# Minibinder variants against a Flavobacterium lipocalin-like protein

The starting design is a helical minibinder of 77 residues that lays its fourth helix against the strands and loops of a lipocalin-like domain-containing protein from Flavobacterium.

Target sequence: MKSKILLLMLIFILFSCKKRDELGLTNPKKKWVYYDSDNKFDKDSSEFITYLKFDNNGKCVNYFFNGNQYNAYMEWEFTKSDSILKISDNKFLITKIYNDSILMKDLKYNRKVKFLNWNILEK

Starting design: MEEFLKDLGLDKDPEIIEAVKKFKNASKETFKEARKELIDLIKKKAEEKGYKEDPNGYAFQIAGFANNIFFQAFKKQ

Folding the sequences together gives this model.
């Protein structure tokens, strides 16, 4: 009885991790601004950018700031064992994970890039 | 930006050069149209060159490029 409860909890944890987003990308409150510089946004720039939204079904989409879709859905997948984030045919090596930013290396173009959660700039 | 355009073979295309110049010189009032024009032109030129890979993955990289140009344009302000 006790080992069956532990096994069920382990199975539940494994199911969560299988589709679980270890990067926090799928949080519905977050809008991920992609760029290849360390420059800070100010709040006057909001209407000029695009941002990414990720879902739990392995899809992501880039949006204009007003919420209109910039491009069609892309597929995404994170492979924890090698720390590779795939977005369509792009591959990123994840180097640092923070609550509101993700630092990575773009392996296709060999450059440092980041995702920044836009919501920290709205305040 | 030069790296993306070189990878496409578009860094010396006169239409692309003009569209980039127009985008860099855009005001806050004209920025959205200049950006759309540049993005649409790059997509069209890539398609004409036979780019048949995932065009949405490529468009995603162009969007990041546009974000960088925006940061550079307003960094001095």
């Amino acid at each position: 009885m006790k080992s069956k409860i532990l096994l069920l909890m382990l199975i539940f944890i494994l199911f969560s991790c299988k589709k679980r987003d270890e990067l926090g990308l799928t949080n519905p409150k977050k809008k991920w601004v992609y760029y290849d510089s360390d420059n800070k946004f100010d709040k006057d720039s909001s209407e000029f950018i695009t941002y990414l939204k990720f879902d739990n079904n392995g899809k992501c989409v880039n949006y204009f700031f007003n919420g209109n879709q910039y491009n069609a859905y892309m597929e995404w997948e994170f492979t924890k064992s090698d720390s590779i984030l795939k977005i369509s045919d792009n591959k990123f090596l994840i180097t640092k994970i923070y609550n509101d930013s993700i630092l990575m290396k773009d392996l296709k173009y060999n450059r440092k890039v980041k995702f920044l959660n836009w919501n920290i700039l709205e305040k | 930006m030069e790296e993306f355009l070189k990878d496409l073979g578009l860094d010396k295309d006169p239409e692309i050069i003009e569209a980039v110049k127009k985008f860099k010189n855009a005001s806050k009032e004209t920025f959205k149209e200049a950006r759309k024009e540049l993005i649409d032109l790059i997509k069209k030129k890539a398609e004409e060159k036979g780019y048949k890979e995932d065009p949405n993955g490529y468009a995603f990289q162009i969007a990041g490029f546009a974000n960088n140009i925006f940061f550079q344009a307003f960094k001095k302000q």

On that helix, binder F60 sits among hydrophobic target side chains, while binder Q61, N67 and N68 make hydrogen bonds. Helix 3 and the end of helix 4 gather around target F48, and helix 1 reaches target Y109. All structures and binding outcomes here are computed predictions, and none comes from an assay. Each round mutates the working design, meaning the best one so far, and is compared with it.

## Helix 4 and its flanking contacts

Round 1 combines G57V and N67V, and the call is that predicted binding is down. In the working design, the backbone of binder G57 hydrogen-bonds to target N90, and binder N67, further along helix 4, bonds to the backbone of target Y34 and T50. Valine adds bulk at the first site and removes a polar amide at the second. The variant cannot be placed reliably, so neither mutation can be singled out, and both are dropped.

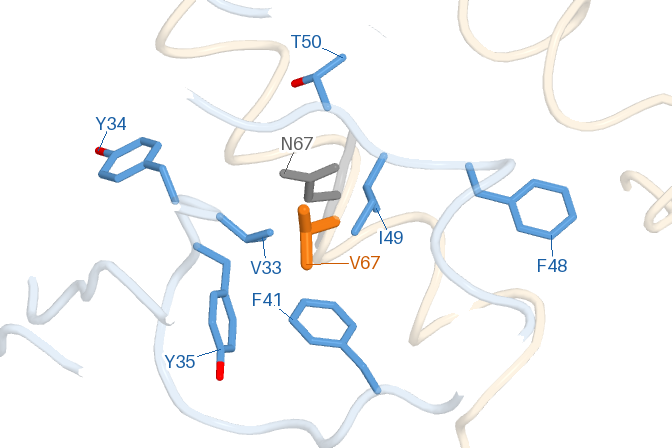
N67V near target Y34, I49 and T50, with the old side chain in gray, the new one in orange and target residues in blue. Throughout, dashed lines are the polar contacts of just the one model drawn; the discussion ignores those that don't recur across predictions.

In round 2, the F31L variant is expected to bind about as well as the working design. The phenylalanine on helix 3 rests against target F48, whereas the smaller leucine finds no lasting partner, and binder R35 loses target F64. The pairing of the two rings appears dispensable here, but with nothing gained, F31 stays.

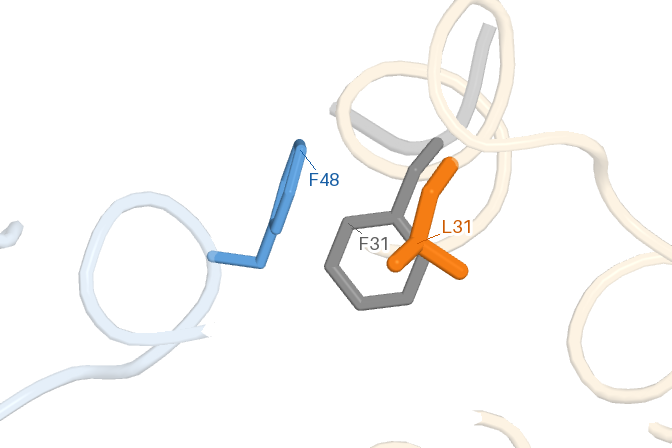
F31L beside target F48.

The summary for round 3, D54G with A59L, is a predicted improvement. In the loop before helix 4, binder D54 hydrogen-bonds to target S88 but puts its negative charge near target D89. Glycine removes that charge and bonds to S88 through its backbone. On helix 4, L59 keeps alanine's contacts with target Y70 and N71 while offering more nonpolar surface. Farther off, binder D7 gains a salt bridge to target K108. Less repulsion or fuller packing could explain the gain, and both mutations are carried forward.

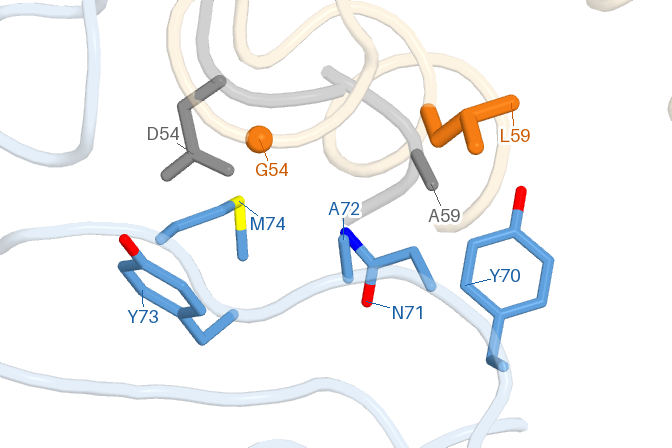
D54G and A59L near target Y70, N71 and M74, with the old binder laid onto the new pose.

## Around target F48 and Y109

For round 4, our model estimates that F31M diminishes binding. Methionine still meets target F48, but neighboring binder K32 loses its salt bridge with target E47, and binder E53 loses a hydrogen bond to the backbone of target A72. Since leucine is tolerated here, these indirect losses seem a likelier cause than the missing ring. The mutation is set aside.

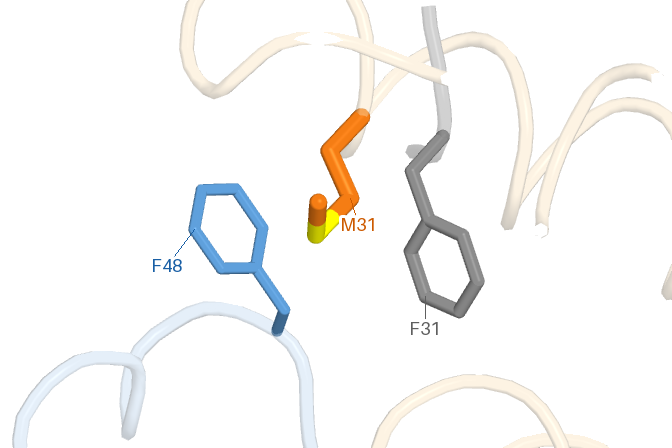
F31M beside target F48.

With F31M and F70L together in round 5, the binder is predicted to hold the target more firmly. Binder M31 again lies against target F48. On helix 4, binder F70 touches target S45 and F48, while its replacement touches F48 and I49. Because F31M alone is a setback, the gain points to F70L, at least alongside methionine. An aliphatic side chain may fit this hydrophobic patch better than a broad ring. Both mutations enter the working design.

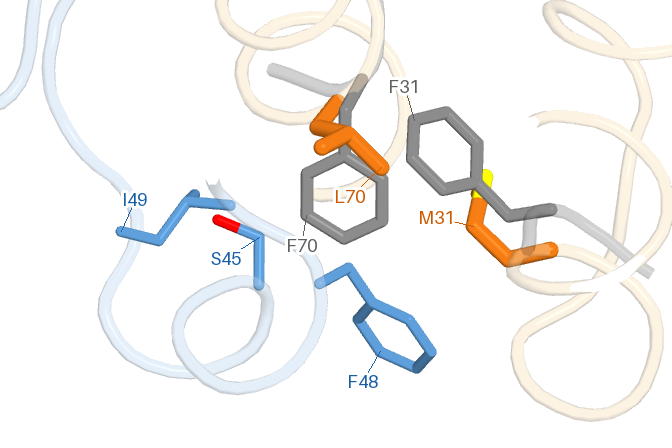
F70L and F31M with target S45, F48 and I49.

Round 6 tests E3L, and the call is that predicted binding is flat. Glutamate and leucine both lean on target Y109 from helix 1, suggesting that the carbon portion of either side chain is enough for this contact. Binder E3 stays.

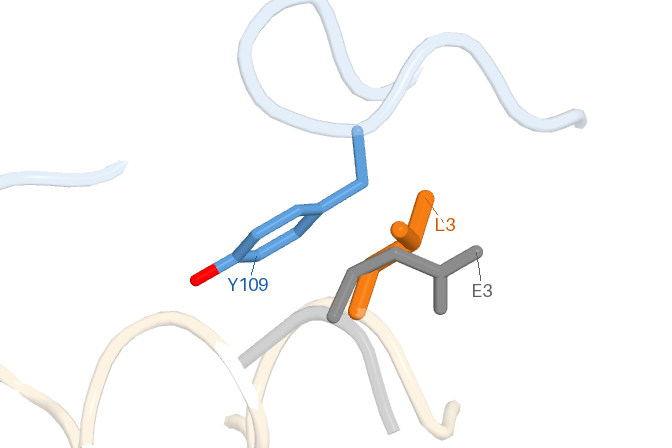
E3L beside target Y109.

## The face of helix 4 and the binder loops

In round 7, the variant carrying A63Q and F71Y is predicted to bind far less avidly than the working design. The small binder A63 sits against target Y70, and binder F71 nestles among target residues including V33, Y35, F41 and I49. Glutamine may be too long for the first site, or tyrosine's hydroxyl may be unwelcome in the second. No trustworthy pose emerges to separate these ideas, and neither mutation is kept.

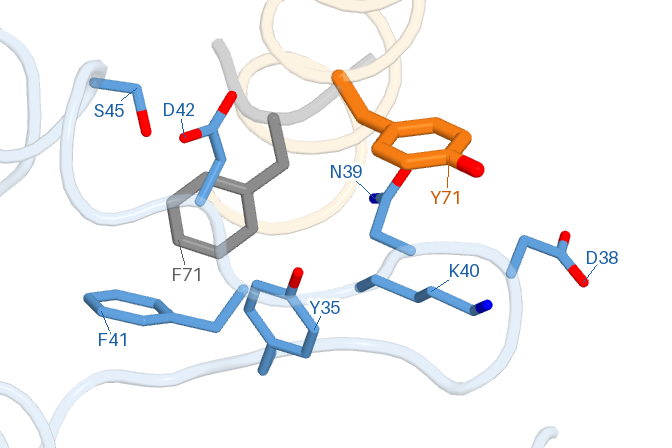
F71Y among target Y35, N39, K40, F41 and S45.

The summary for round 8, K28L with N56Y, is a predicted setback. Both binder positions lie in loops. Leucine makes fuller contact with target F48 than lysine does, but tyrosine gives up asparagine's hydrogen bond to target D89 and only grazes target M74 and S88. Binder E53 and G54 lose their hydrogen bonds, although G57 gains backbone bonds. A disturbed loop before helix 4 is a plausible cause, though this round does not isolate it. The pair is dropped.

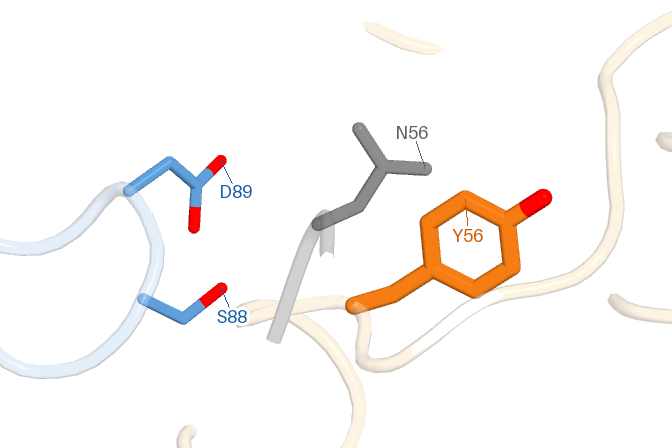
N56Y near target S88 and D89.

For round 9, our model estimates that G57V alone sharply diminishes binding. Glycine, at the start of helix 4, lies lightly against target M74, S88 and N90. Valine makes only glancing contact with target D89 and N90, and the preceding binder loop loses its hydrogen bonds to target A72 and S88. The branched side chain probably prevents a close approach, so G57 stays.

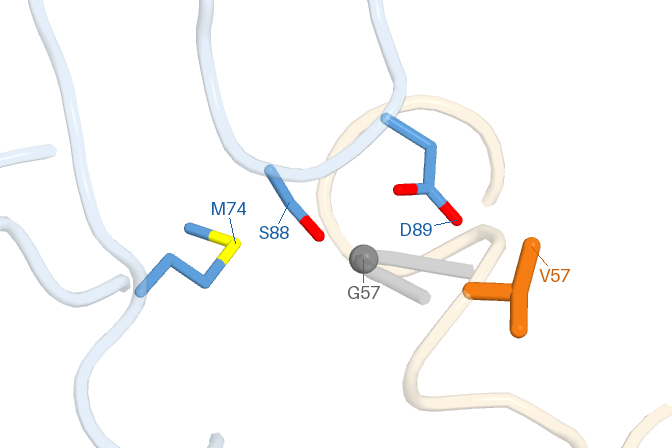
G57V near target M74, S88 and D89.

With G54I and F60Y in round 10, the binder is predicted to hold the target far less firmly. Isoleucine loses glycine's backbone bond to target S88. Binder F60 fills a pocket lined by target Y34, L52, M74, I87, N90, F92 and F115, where tyrosine gains a hydrogen bond to N90 but loses L52 and F115. The hydroxyl may keep the ring from seating in this largely nonpolar site, and isoleucine may strain the loop. Their shares are unknown, and both are discarded.

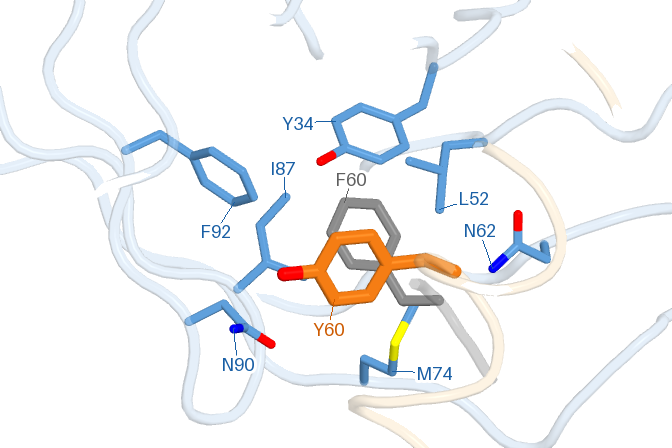
F60Y among target Y34, L52, M74, I87, N90 and F92.

## The F48 patch and helix 1

Round 11 makes L70I, and the call is that predicted binding is up. Both isomers contact target F48 and I49. Nearby, binder K32 regains contact with target E47, while binder R35 stops resting on F48. Branching closer to the backbone may suit the shape of the patch, though the contacts alone do not explain the gain. The working design takes I70.

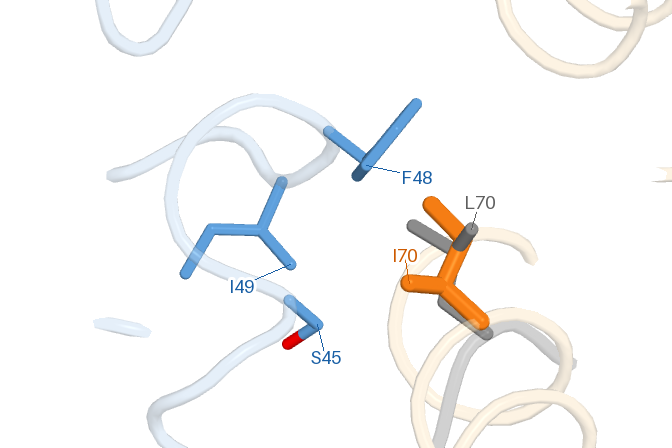
L70I with target S45, F48 and I49.

In round 12, the F4I variant is predicted to bind more avidly than the working design. The phenylalanine on helix 1 lies against target Y109, which isoleucine only brushes. Binder M1, however, now settles onto target Y34, Y35 and D36. The smaller side chain may let the N terminus sit more favorably, outweighing the loss of binder Q61's contact with Y109 and of a hydrogen bond from binder N68 to D36. F4I is carried forward.

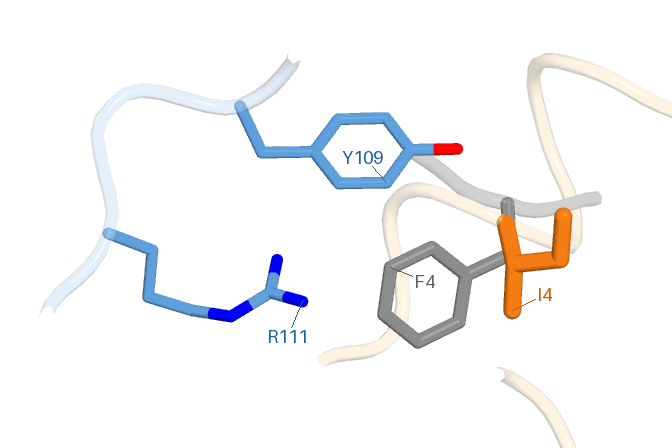
F4I near target Y109 and R111.

The summary for round 13, K28M, is a neutral change in predicted binding. Methionine turns lysine's faint touch on target F48 into a steady contact, and binder N56 gains a hydrogen bond to target D89. Other binder side chains already surround F48, so further coverage may add little. K28 stays.

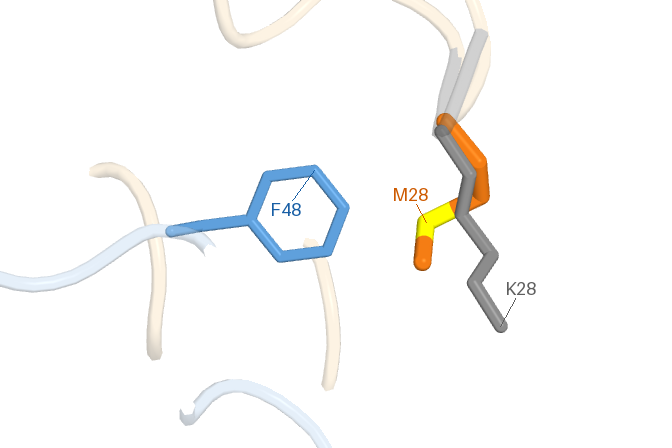
K28M beside target F48.

## Helix 4 along target Y34 to T50

For round 14, our model estimates that G64V greatly diminishes binding. Glycine in the middle of helix 4 just skims target Y34, and valine presses against it. Binder M1 loses target Y34, Y35 and D36, although binder Q61 and N68 recover their earlier contacts. The added bulk probably acts as a wedge where the helix needs to lie close. G64 is retained.

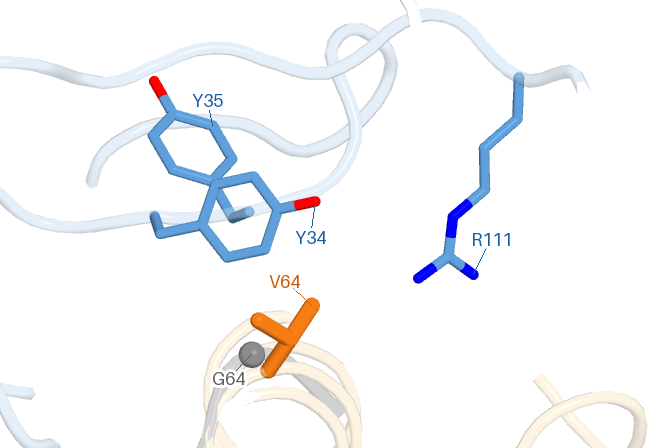
G64V near target Y34, Y35 and R111.

With F74Y in round 15, the binder is predicted to hold the target about as firmly as before. Tyrosine keeps phenylalanine's contacts with target D42, S45 and F48 but loses D44. These fairly polar surroundings seem to accept a hydroxyl without rewarding it, and the working design is unchanged.

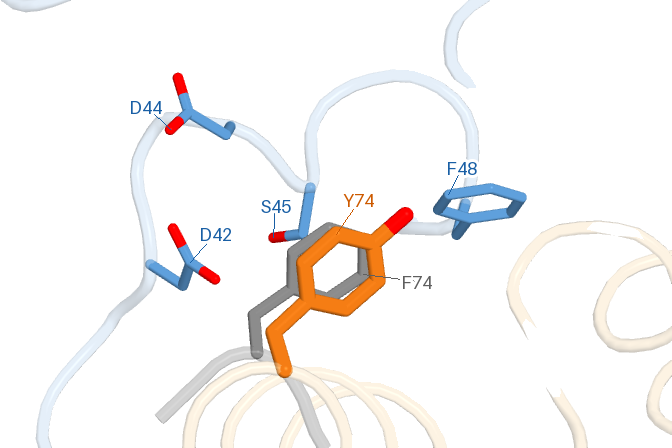
F74Y with target D42, D44, S45 and F48.

Round 16 tests Q72M, and the call is that predicted binding is flat. Either side chain scarcely reaches target N39, so trading an amide for a nonpolar thioether probably alters little at the interface. Binder Q72 stays.

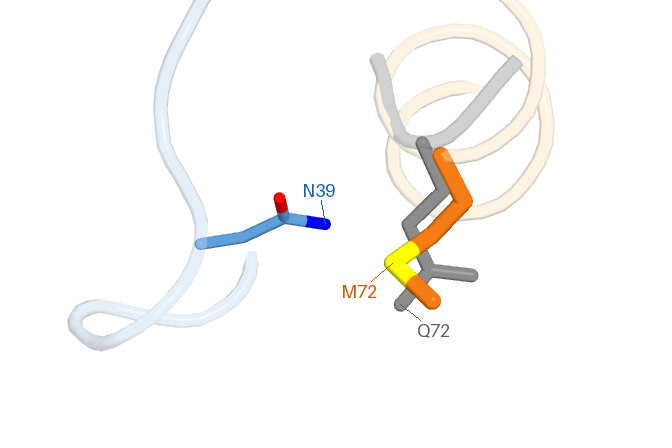
Q72M beside target N39.

In round 17, the variant with I70F and F74Y is predicted to bind less avidly than the working design. Binder F70 keeps target F48 but loses I49, and binder Y74 retains only target S45. The contacts of binder M1 with target Y34, Y35 and D36 also disappear. Since F74Y alone is neutral, the ring at position 70 is the likelier cause, by itself or by crowding the tyrosine one helical turn away. Neither mutation is kept.

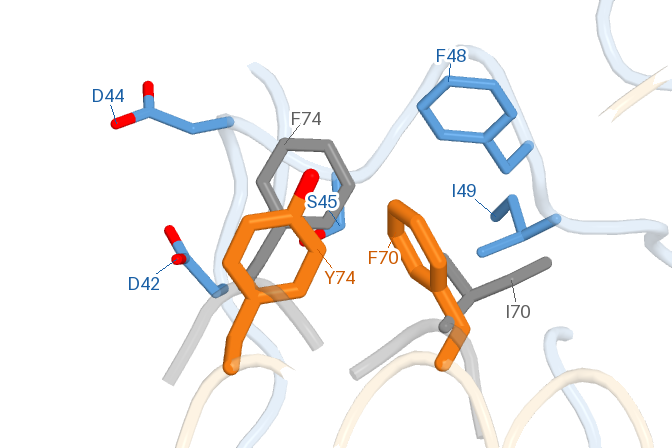
I70F and F74Y with target D42, D44, S45, F48 and I49.

The summary for round 18, F71I with F74I, is a neutral change in predicted binding. Binder I71 holds on to target Y35, N39 and F41 but no longer reaches K40, S45 or I49, and binder I74 loses only target D42. Binder I70 picks up target S45, perhaps compensating in part. Smaller hydrophobic side chains appear adequate at these sites, but the working design keeps both phenylalanines.

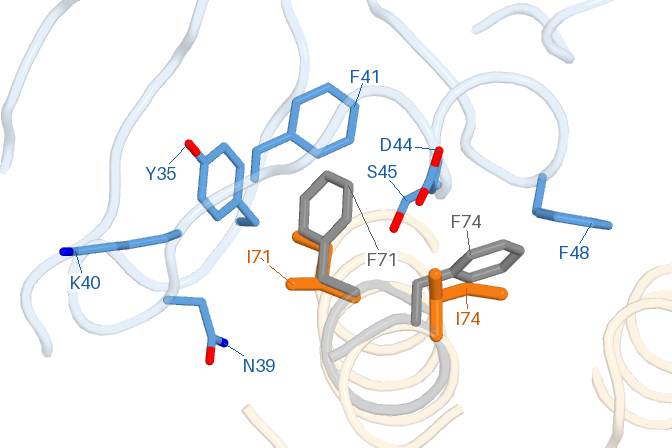
F71I and F74I with target Y35, N39, F41, D44, S45 and F48.

For round 19, our model estimates that N67T severely diminishes binding. The amide of binder N67 bonds to the backbone of target Y34 and T50 while the side chain rests on target I49. Threonine is polar too, but it is shorter and branched, and probably cannot bridge the same groups. The variant's placement is too uncertain to confirm this, and N67 stays.

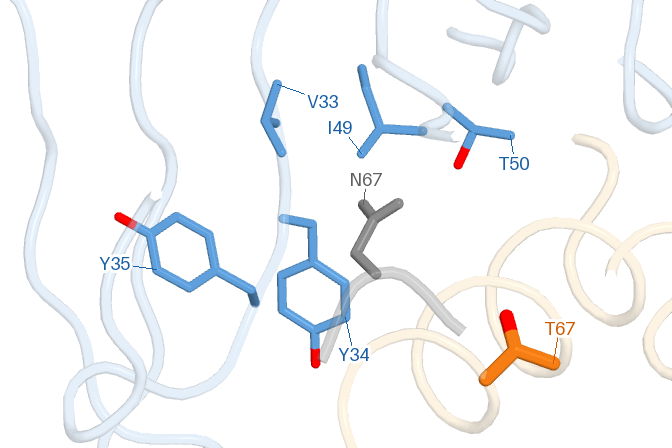
N67T near target Y34, I49 and T50, with the variant laid onto the earlier design's pose.

## The whole interface

The best design overall is the one from round 12, carrying F4I, F31M, D54G, A59L and F70I relative to the start. It is predicted to bind far better than the starting design, and its interface is modelled with confidence.

Final design: MEEILKDLGLDKDPEIIEAVKKFKNASKETMKEARKELIDLIKKKAEEKGYKEGPNGYLFQIAGFANNIIFQAFKKQ

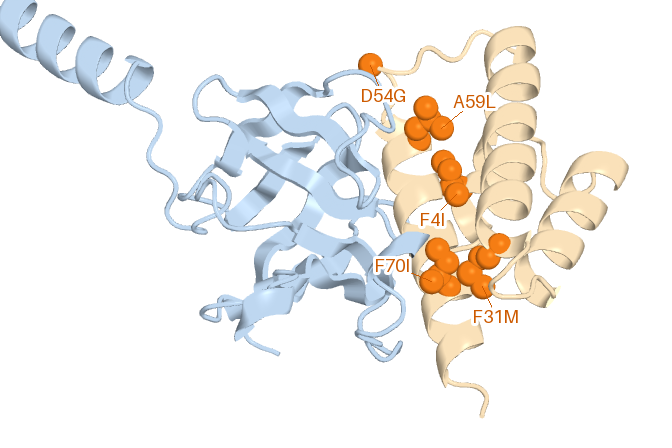
The final complex, with the target in pale blue, the binder in pale orange and the side chains that differ from the start as orange spheres.

The predictions favor a binder whose fourth helix lies close to the target, with glycine at positions 57 and 64, phenylalanine at 60 in the hydrophobic pocket, and asparagine at 67 to bond with the target backbone. Binder Q61, never varied here, adds hydrogen bonds to target Y34, N90, D106 and R111. Against target F48 and I49, binder position 70 is predicted to do best with isoleucine, followed by leucine and then phenylalanine. Isoleucine is also preferred to phenylalanine at binder position 4, and G54 with L59 is favored as a pair that removes an acid near target D89 and sets a larger side chain against target Y70.

Binder positions 3, 28, 72 and 74 tolerate some change, and 71 accepts isoleucine when 74 does too. The predictions argue most directly against valine at 57 or 64 and threonine at 67. They also discourage tyrosine at 56, 60 or 71, glutamine at 63 and isoleucine at 54, although each of those is seen only alongside another mutation.